The target is a recombinase domain-containing protein from Rhodobacter, possibly just one domain of it, and the binder is a 112-residue nanobody.

Target sequence: MDSPLRIIGFYWTLPVPWRGFTRLPGGIDEAAAASRSIRYQRERVWRWAKDEGGQVVAEEAFLETRADRGTSAILPEVERLLAKAEAMGATLAVVNFAESFHWRPHASLWGRLQAAPRVMALDPVPVLIDGQIFDPVTHFRAWGEMAAAHTALKPKAKAEMAARIRRMKDTGASYAEIAKALNAEGVTTPGGKPWRADNLRKLLAAL

Starting nanobody: EVQLVESGGGLVQAGGSLRLSCVASGITLGSHAMAWYRQPPGNERDWVATILRRTTKYADSVKGRFTVSRDNAKNTLYLQMNSLEPEDTATYYCWDLQRHIWGQGTLVTVSS

Predicted structure:
């Protein structure tokens, strides 16, 4: 009696520091809830698995170390998953965003996976998630535009923030008090990081 | 007993075409992940192509020239090889990725 095709789903995403997304929950359900990119990849793989008559037997998610590109940091996890797939007689399913949508390719990942016999690269087609169509083209294009806008606004945002911090300092507040107040409001540096007394001082000194 | 038997190898001139067959017995191929590998003389086995129920994948060196397919009624996996080059000279094996079963191999020689 033949067993169904066994599938391992592997998902990855970039951190979004300006929204505080710099860690990934350990469980796959929690990771998918925390990241629309991971949730999309999971739905894409599960639907492909159904179409292949296969069974998803394991799932793993990876958060990259840089916000702007894939890195070689993913490779140890990839090697572990390839070994697991070999041992289980399973196929590793991975969504490939790069060539279909003019996004930056993940060169480290696909350099390793392109020739791997057990790896299937899935095109990033739209899927229905929670009653709504998730279109990865629209989602990742909007993310790219937002990231570029954030970078282009850094000098202006820096000047505006410096003016705000100077006003707070002029009221007699210490740099530590200002950092605590700004962080409590959820206000970050132009680079998306928490304020500290030293970076507040440096920002004002640069005026 | 599960067996995979390749056939269709032989001598062919560069630029020519050849179709390899892999007949299975003791299993039904239709739902299994299957692959073709080749072993050039004096070298290790190299992956050529993978086929699932619907999805196929090819090594870069053969993409566009080779096509993997199956005929479930005959329980047979095929490799259609076109535009053959001397570098394609090898013993070709079919492989069941799920059960880890190899065939015996069939020799393809491409003359210049």
């Amino acid at each position: 009696m033949d067993s169904p095709l066994r599938i391992i789903g592997f998902y990855w995403t970039l951190p979004v520091p300006w929204r505080g997304f710099t860690r990934l929950p350990g469980g796959i359900d929690e990771a998918a809830a925390a990241s629309r990119s991971i949730r999309y990849q999971r739905e894409r793989v599960w639907r492909w698995a159904k179409d292949e008559g296969g069974q998803v037997v394991a799932e793993e998610a990876f958060l990259e170390t840089r916000a702007d590109r894939g890195t070689s940091a993913i490779l140890p996890e990839v090697e572990r998953l390839l070994a697991k797939a070999e041992a289980m007689g399973a196929t590793l399913a991975v969504v490939n965003f790069a060539e279909s949508f003019h996004w930056r390719p993940h060169a480290s990942l696909w350099g390793r996976l392109q020739a791997a016999p057990r790896v299937m690269a899935l095109d990033p087609v739209p899927v229905l998630i929670d009653g709504q169509i998730f279109d990865p083209v629209t989602h990742f294009r909007a993310w790219g535009e937002m990231a570029a806008a954030h970078t282009a606004l850094k000098p202006k945002a820096k000047a505006e923030m410096a003016a705000r911090i100077r006003r707070m300092k002029d009221t007699g507040a210490s740099y530590a008090e200002i950092a605590k107040a700004l962080n409590a409001e959820g206000v970050t540096t132009p680079g998306g990081k928490p304020w500290r007394a030293d970076n507040l001082r440096k920002l004002l000194a640069a005026l | 007993e599960v067996q995979l038997v390749e056939s269709g190898g032989g001598l062919v001139q560069a630029g020519g075409s050849l179709r390899l067959s892999c007949v299975a017995s003791g299993i039904t191929l239709g739902s299994h992940a299957m692959a073709w590998y080749r072993q050039p003389p004096g070298n290790e086995r190299d992956w050529v192509a993978t086929i699932l129920r619907r999805t196929t994948k090819y090594a870069d060196s053969v993409k566009g020239r080779f096509t993997v397919s199956r005929d479930n009624a005959k329980n047979t996996l095929y490799l259609q090889m076109n535009s053959l080059e001397p570098e394609d000279t090898a013993t070709y094996y079919c492989w069941d990725l799920q059960r880890h079963i190899w065939g015996q191999g069939t020799l393809v020689t491409v003359s210049s």

Numbering runs sequentially along each chain, not by an antibody scheme. The site took in the target's N-terminus (Met1 to Arg6), a helical face bearing Trp48, Asp51 and Glu52, a patch around Glu86, and the stretch from Leu113 to Met120. Every structure and binding outcome here was predicted by computer, and none was measured. Each step was compared with the current lead, initially the starting nanobody.

## Step 1: S31N and R53P

Ser31 in CDR1 only grazed the target's N-terminus. Arg53 in CDR2 lay against the target's Glu52 and hydrogen-bonded to it and to the Asp51 backbone. Replacing both was predicted to destabilize the complex severely, and the changes were dropped. No reliable binding pose emerged, and neither change could be blamed alone.

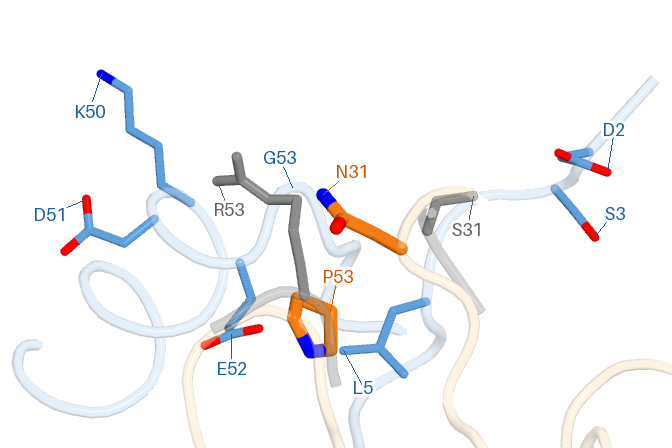
S31N and R53P, with old side chains in gray, new ones in orange, and target residues including Asp2, Asp51 and Glu52 in blue. The close-ups each come from a single predicted structure, whose polar contacts are dashed; only those that persist from model to model count as bonds in the text.

## Step 2: T50M and K57V

In CDR2, Thr50 hydrogen-bonded to the target's Pro117 backbone, and Lys57 to the backbone of its Leu113, Gln114, Ala116 and Val119. Both touched the target's Met120. This pair was expected to hurt badly, leaving no credible pose. Neither new side chain can donate a hydrogen bond, which probably mattered against so much exposed backbone.

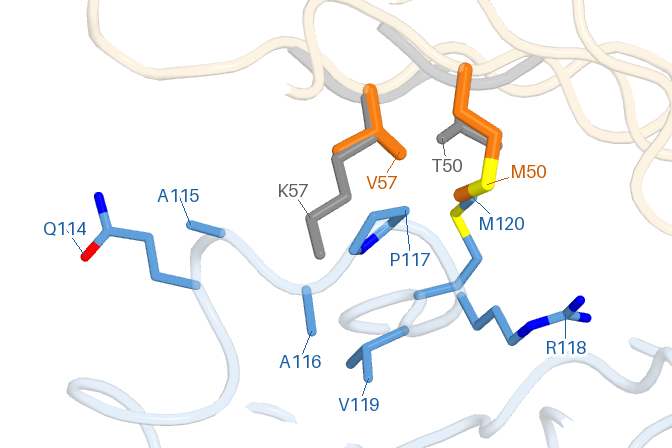
T50M and K57V beside the target's Gln114 to Met120.

## Step 3: R54K

Arg54 in CDR2 rested on the target's Asp51 and Glu52, and its backbone hydrogen-bonded to Glu52. Lysine here was expected to help, and the variant became the current lead. Lys54 kept the backbone bond but lost the packing, so the contacts did not explain the gain. Perhaps a slimmer positive side chain sat more easily by the acidic helix.

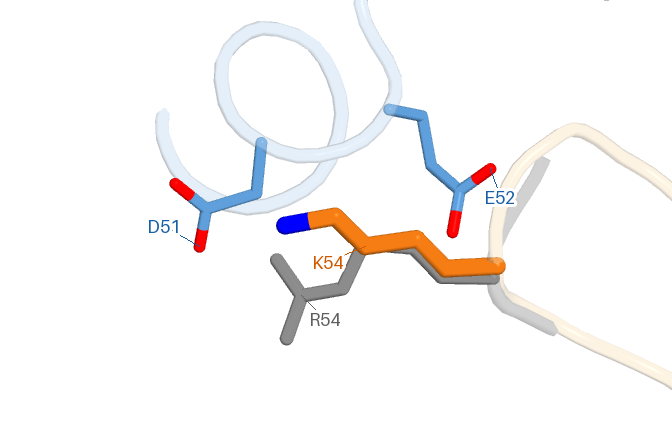
R54K next to the target's Asp51 and Glu52.

## Step 4: T55G and L97V

Thr55 in CDR2 hydrogen-bonded to the target's Trp48 and Glu52 and touched Met120. Leu97 in CDR3 held the target's Arg118 through packing and a backbone hydrogen bond. Shrinking both was predicted to be strongly destabilizing, and the nanobody could no longer be placed with confidence. Glycine removes a hydroxyl and loosens the loop, while valine has less reach than leucine, so either could have contributed.

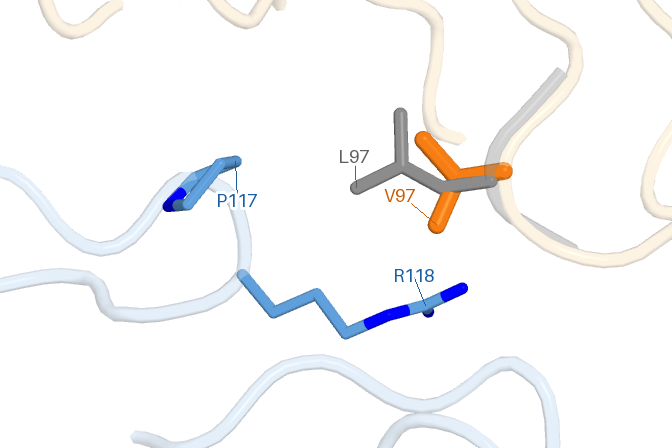
L97V with the target's Pro117 and Arg118.

## Step 5: G30R and R53H

Gly30 in CDR1 brushed the target's Asp2, while Arg53 bonded to the backbone of its Asp51 and Glu52. These changes were expected to hurt a great deal, and no dependable pose remained. An arginine near an aspartate looks attractive, but the loop may not have tolerated losing glycine. The histidine's share was unknown.

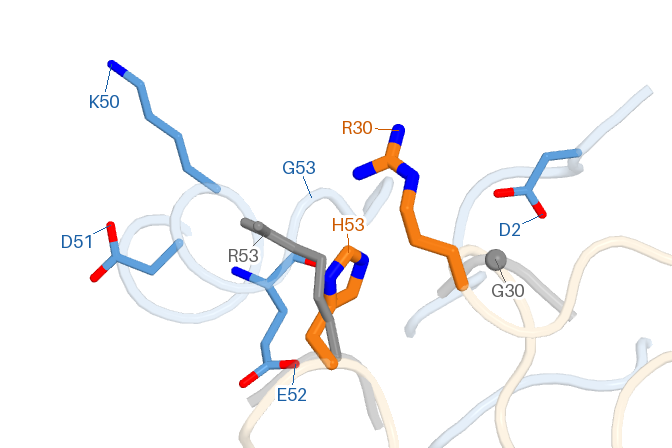
G30R and R53H near the target's Asp2, Asp51 and Glu52.

## Step 6: T50N

This change was confined to Thr50, which bonded to the target's Pro117 backbone and leaned on Met120. The prediction was a large destabilization of the complex. Asn50 kept the bond but left Met120. Elsewhere, the binder's Leu52 stopped packing against the target's Glu52, and Lys57 lost its bond to Leu113. New CDR1 contacts with the target's Asp2 did not compensate. The longer amide may have disturbed how CDR2 was seated.

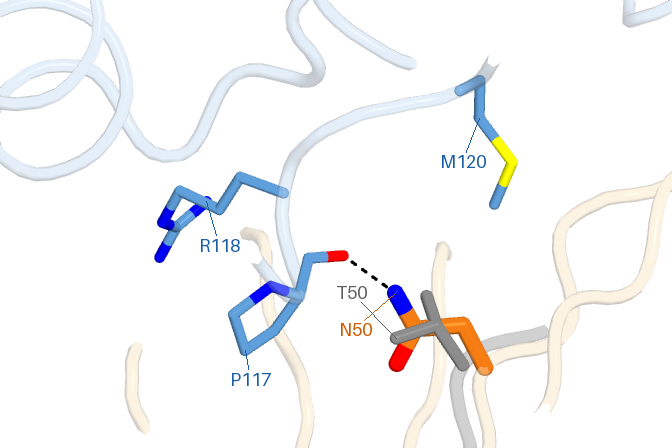
T50N beside the target's Pro117, Arg118 and Met120.

## Step 7: K57S

Lys57 reached the target's backbone from Leu113 to Val119 and lay along Met120. Serine alone was expected to hurt severely, with no convincing pose left. Lysine carries a charged amine on a long stalk, well suited to the carbonyls at a helix end, and serine was probably too short to stand in. Losing this lysine could also have accounted for step 2.

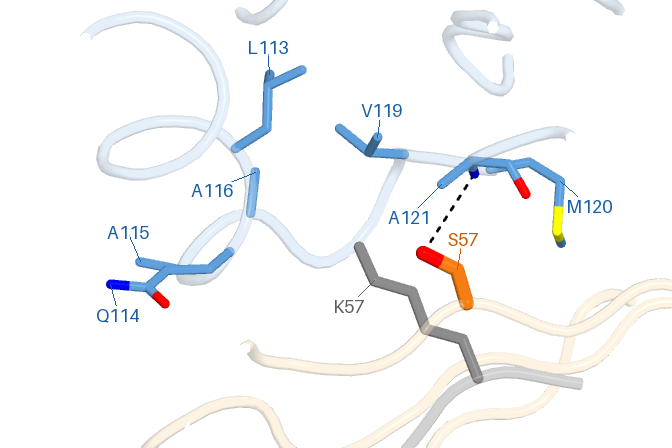
K57S and the target's Leu113 to Ala121.

## Step 8: T50Q and R53D

Thr50 faced the target's Pro117 and Met120, and Arg53 its Asp51 and Glu52. Together the replacements were predicted to destabilize the complex greatly, and no trustworthy pose was found. Glutamine may have crowded position 50, and aspartate would have put a negative charge near two acidic residues.

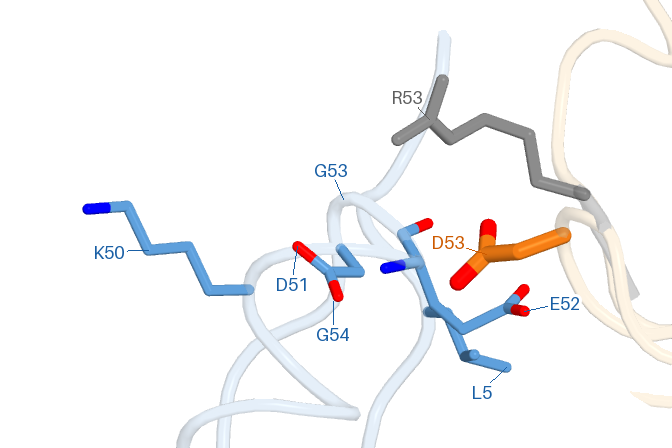
R53D near the target's Lys50, Asp51 and Glu52.

## Step 9: L29T and L52F

Leu29 in CDR1 scarcely met the target's Asp2, whereas Leu52 in CDR2 nestled among the target's Leu5, Trp48, Glu52 and Met120. The pair was expected to hurt heavily and gave no settled pose. Phenylalanine may have been too bulky for that largely hydrophobic hollow, though Leu29 could also have been supporting its own loop.

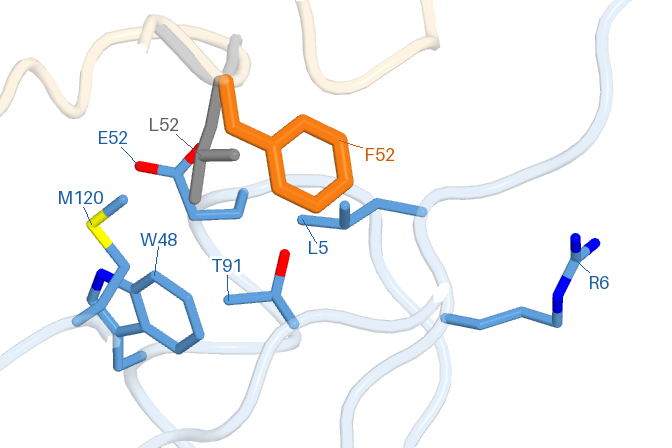
L52F among the target's Leu5, Trp48, Glu52 and Met120.

## Step 10: L29D and R99H

Both old residues had only glancing contacts, Leu29 with the target's Asp2 and Arg99 in CDR3 with its Met1. A major destabilization was predicted, again without a reliable pose. Such light contacts did not explain it. Possibly the aspartate upset CDR1, or the shift toward negative charge was unwelcome near the target's Asp2.

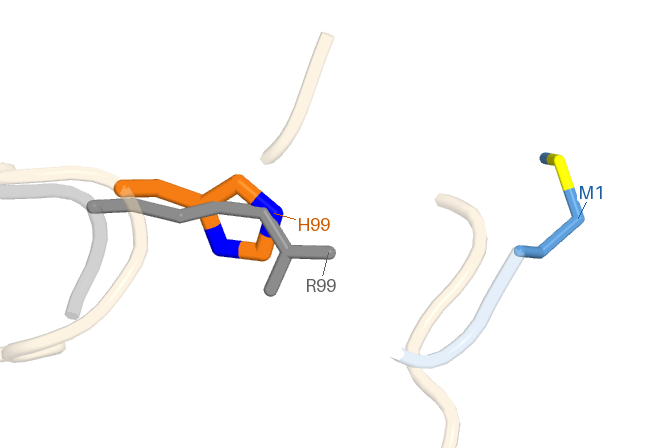
R99H by the target's Met1.

## Step 11: T50V and K54R

Thr50 bonded to the target's Pro117 backbone, and Lys54 used its own backbone to bond to the target's Glu52. The combination was expected to hurt sharply, and no clear pose survived. Since the starting nanobody had docked with Arg54, valine was the likelier cause. It has threonine's shape without the hydroxyl, which suggested that the hydrogen bond mattered.

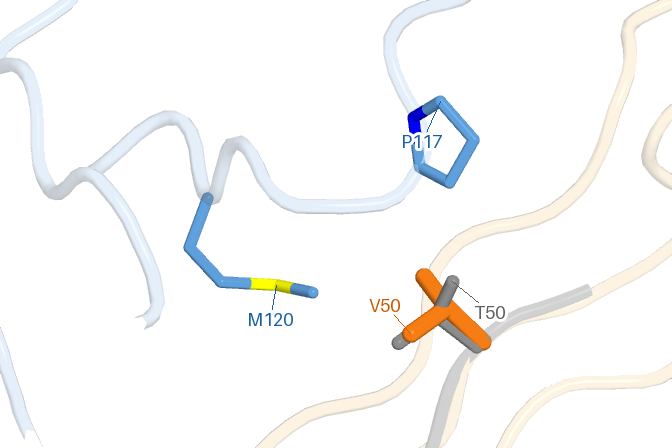
T50V against the target's Pro117 and Met120.

## Step 12: R53I and T55V

Arg53 and Thr55 both hydrogen-bonded to the target's helix around Glu52, with Thr55 also reaching Trp48. Making both hydrophobic was predicted to destabilize the complex substantially, and the placement became uncertain. As in step 4, position 55 lost its hydroxyl, a plausible cause that was never tested alone.

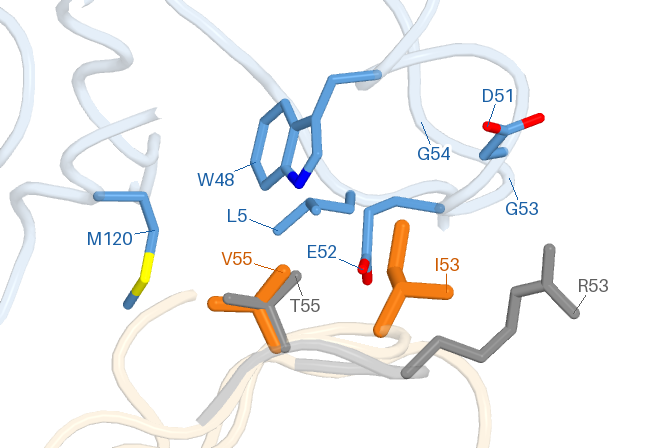
R53I and T55V facing the target's Trp48, Asp51, Glu52 and Met120.

## Step 13: T50D

Aspartate replaced the threonine that touched the target's Pro117 and Met120. It was expected to hurt badly, and no credible pose formed. A carboxylate normally cannot donate a hydrogen bond to a backbone carbonyl, and burying its charge beside these nonpolar residues would probably be costly.

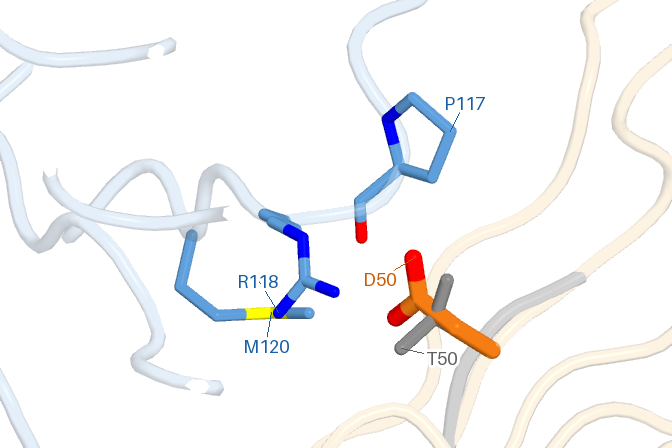
T50D next to the target's Pro117, Arg118 and Met120.

## Step 14: R53P and H100K

Arg53 bonded to the target's Asp51 and Glu52, while His100 in CDR3 bonded to its Glu86 backbone and Arg118. This pair was predicted to stabilize the complex and was carried forward alongside R54K.

Pro53 only skimmed the target's Leu5 and Glu52, but neighboring Lys54 picked up a bond to the Asp51 backbone. Lys100 kept the Glu86 bond and packed against that residue, giving up Arg118. The binder's Thr28 gained bonds to the target's Asp2, and Thr55 came off Met120. Proline may have stiffened the CDR2 turn, and lysine may have suited Glu86, but the credit could not be divided. Arg53 was evidently dispensable here, which cast suspicion on S31N in step 1.

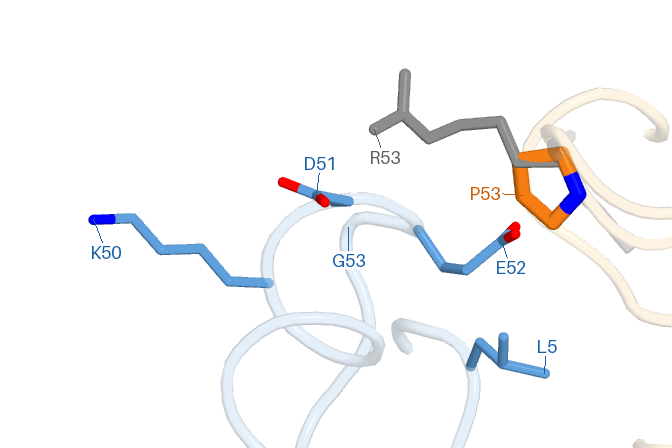
R53P near the target's Leu5, Asp51 and Glu52.

## Step 15: H32Y and K100S

His32 in CDR1 packed against and hydrogen-bonded to the target's Asp2, and Lys100 did likewise at its Glu86. Changing both was expected to hurt greatly, and no dependable pose was left. Tyrosine may have been too large, or serine too short to reach the target.

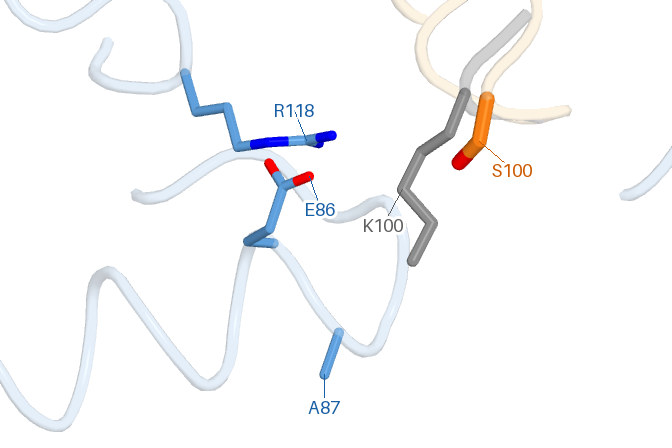
K100S with the target's Glu86, Ala87 and Arg118.

## Step 16: T28N and T55S

Thr28 in CDR1 bonded to the target's Asp2, and Thr55 to its Glu52, each through both backbone and side chain. These changes were expected to help, and both joined the current lead.

Asn28 kept only the backbone bond, while Ser55 kept both, consistent with the hydroxyl mattering more than the methyl. The binder's Arg99 gained a salt bridge to the target's Asp2, and Lys100 added a bond to the Ala87 backbone, although Thr50 lost touch with Met120. The gain may have come from this resettling of CDR3, but neither change was isolated.

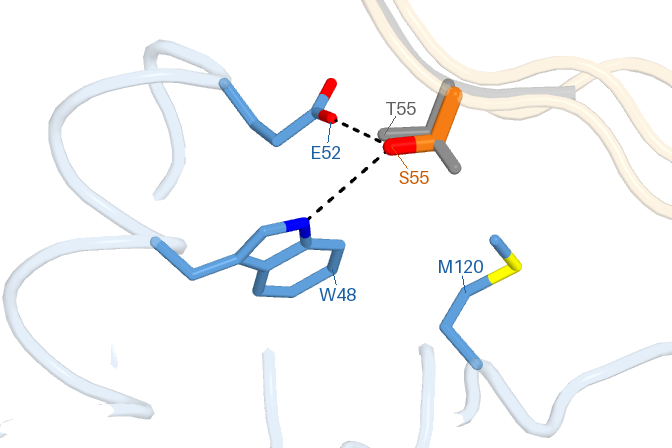
T55S beside the target's Trp48, Glu52 and Met120.

## Step 17: H32F and R99Y

His32 rested on the target's Asp2, and Arg99 formed a salt bridge with it. The two replacements were predicted to destabilize the complex strongly. The pose shifted, with Phe32 packing on the target's Leu5 and Tyr99 finding no lasting partner. Asn28 lost its bond to the target's Asp2, and Lys100 its bond to Ala87. Large neutral rings were probably a poor match for the acidic N-terminus.

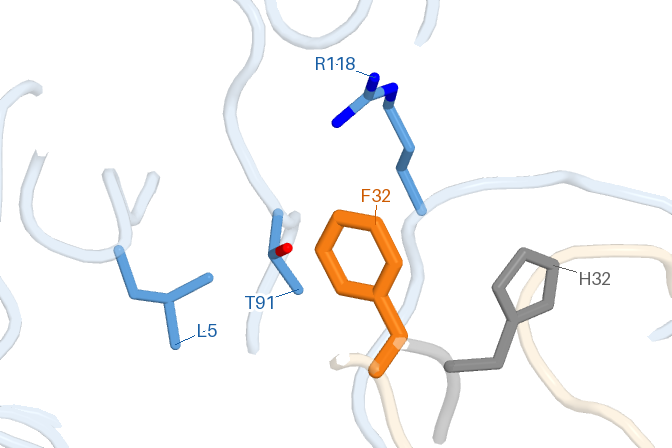
H32F near the target's Leu5, Thr91 and Arg118.

## Step 18: N28Y and P53K

Asn28 made a backbone bond to the target's Asp2, and Pro53 lightly touched its Leu5 and Glu52. The pair was expected to hurt, though less than the earlier setbacks, and was not kept. Tyr28 retained the bond, Lys53 packed against and backbone-bonded to the target's Glu52, and Thr50 regained Met120. These added contacts did not explain the result. Losing proline's rigidity or adding tyrosine's bulk might have.

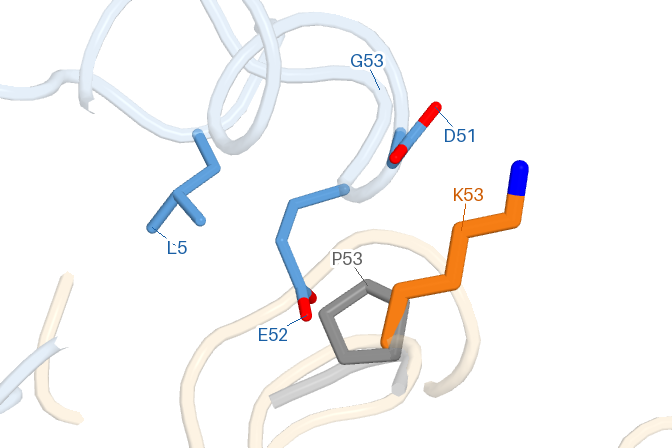
P53K by the target's Leu5, Asp51 and Glu52.

## The resulting design

The best design came from step 16 and carried T28N, R53P, R54K, T55S and H100K. It had a confidently modelled interface and was predicted to form a far more stable complex than the starting nanobody.

Final nanobody: EVQLVESGGGLVQAGGSLRLSCVASGINLGSHAMAWYRQPPGNERDWVATILPKSTKYADSVKGRFTVSRDNAKNTLYLQMNSLEPEDTATYYCWDLQRKIWGQGTLVTVSS

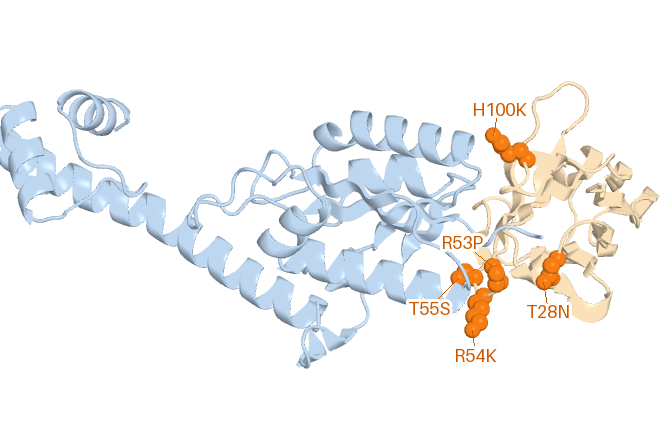
The whole final complex, with the target in pale blue, the binder in pale orange, and side chains that differ from the start as orange spheres.

The predictions favored a binder anchored by CDR2. The firmest preferences were Lys57, a long positive side chain reaching the target's backbone from Leu113 to Val119, and Thr50, a small hydroxyl donor to its Pro117 backbone. With less certainty, they favored leucine at 52 in the hydrophobic hollow and a small hydroxyl at 55 for the target's Glu52. Lysine beat arginine at 54, and proline was accepted at 53.

Around that core, the favored design met the target's Asp2 with Asn28, His32 and Arg99, its Arg118 with Leu97, and its Glu86 and Ala87 with Lys100. In the framework, Tyr37 and Trp47 covered the target's Pro117 and Asp60 bonded to its Gln114, though none of the three was varied.

The clearest things to avoid were shortening Lys57 and replacing Thr50. On the weaker evidence of paired changes, the predictions also disfavored larger aromatic rings at 32 or 52, losing the hydroxyl at 55, altering positions 29 to 31, and adding negative charge or removing Arg99 or Lys100 near the target's acidic patches.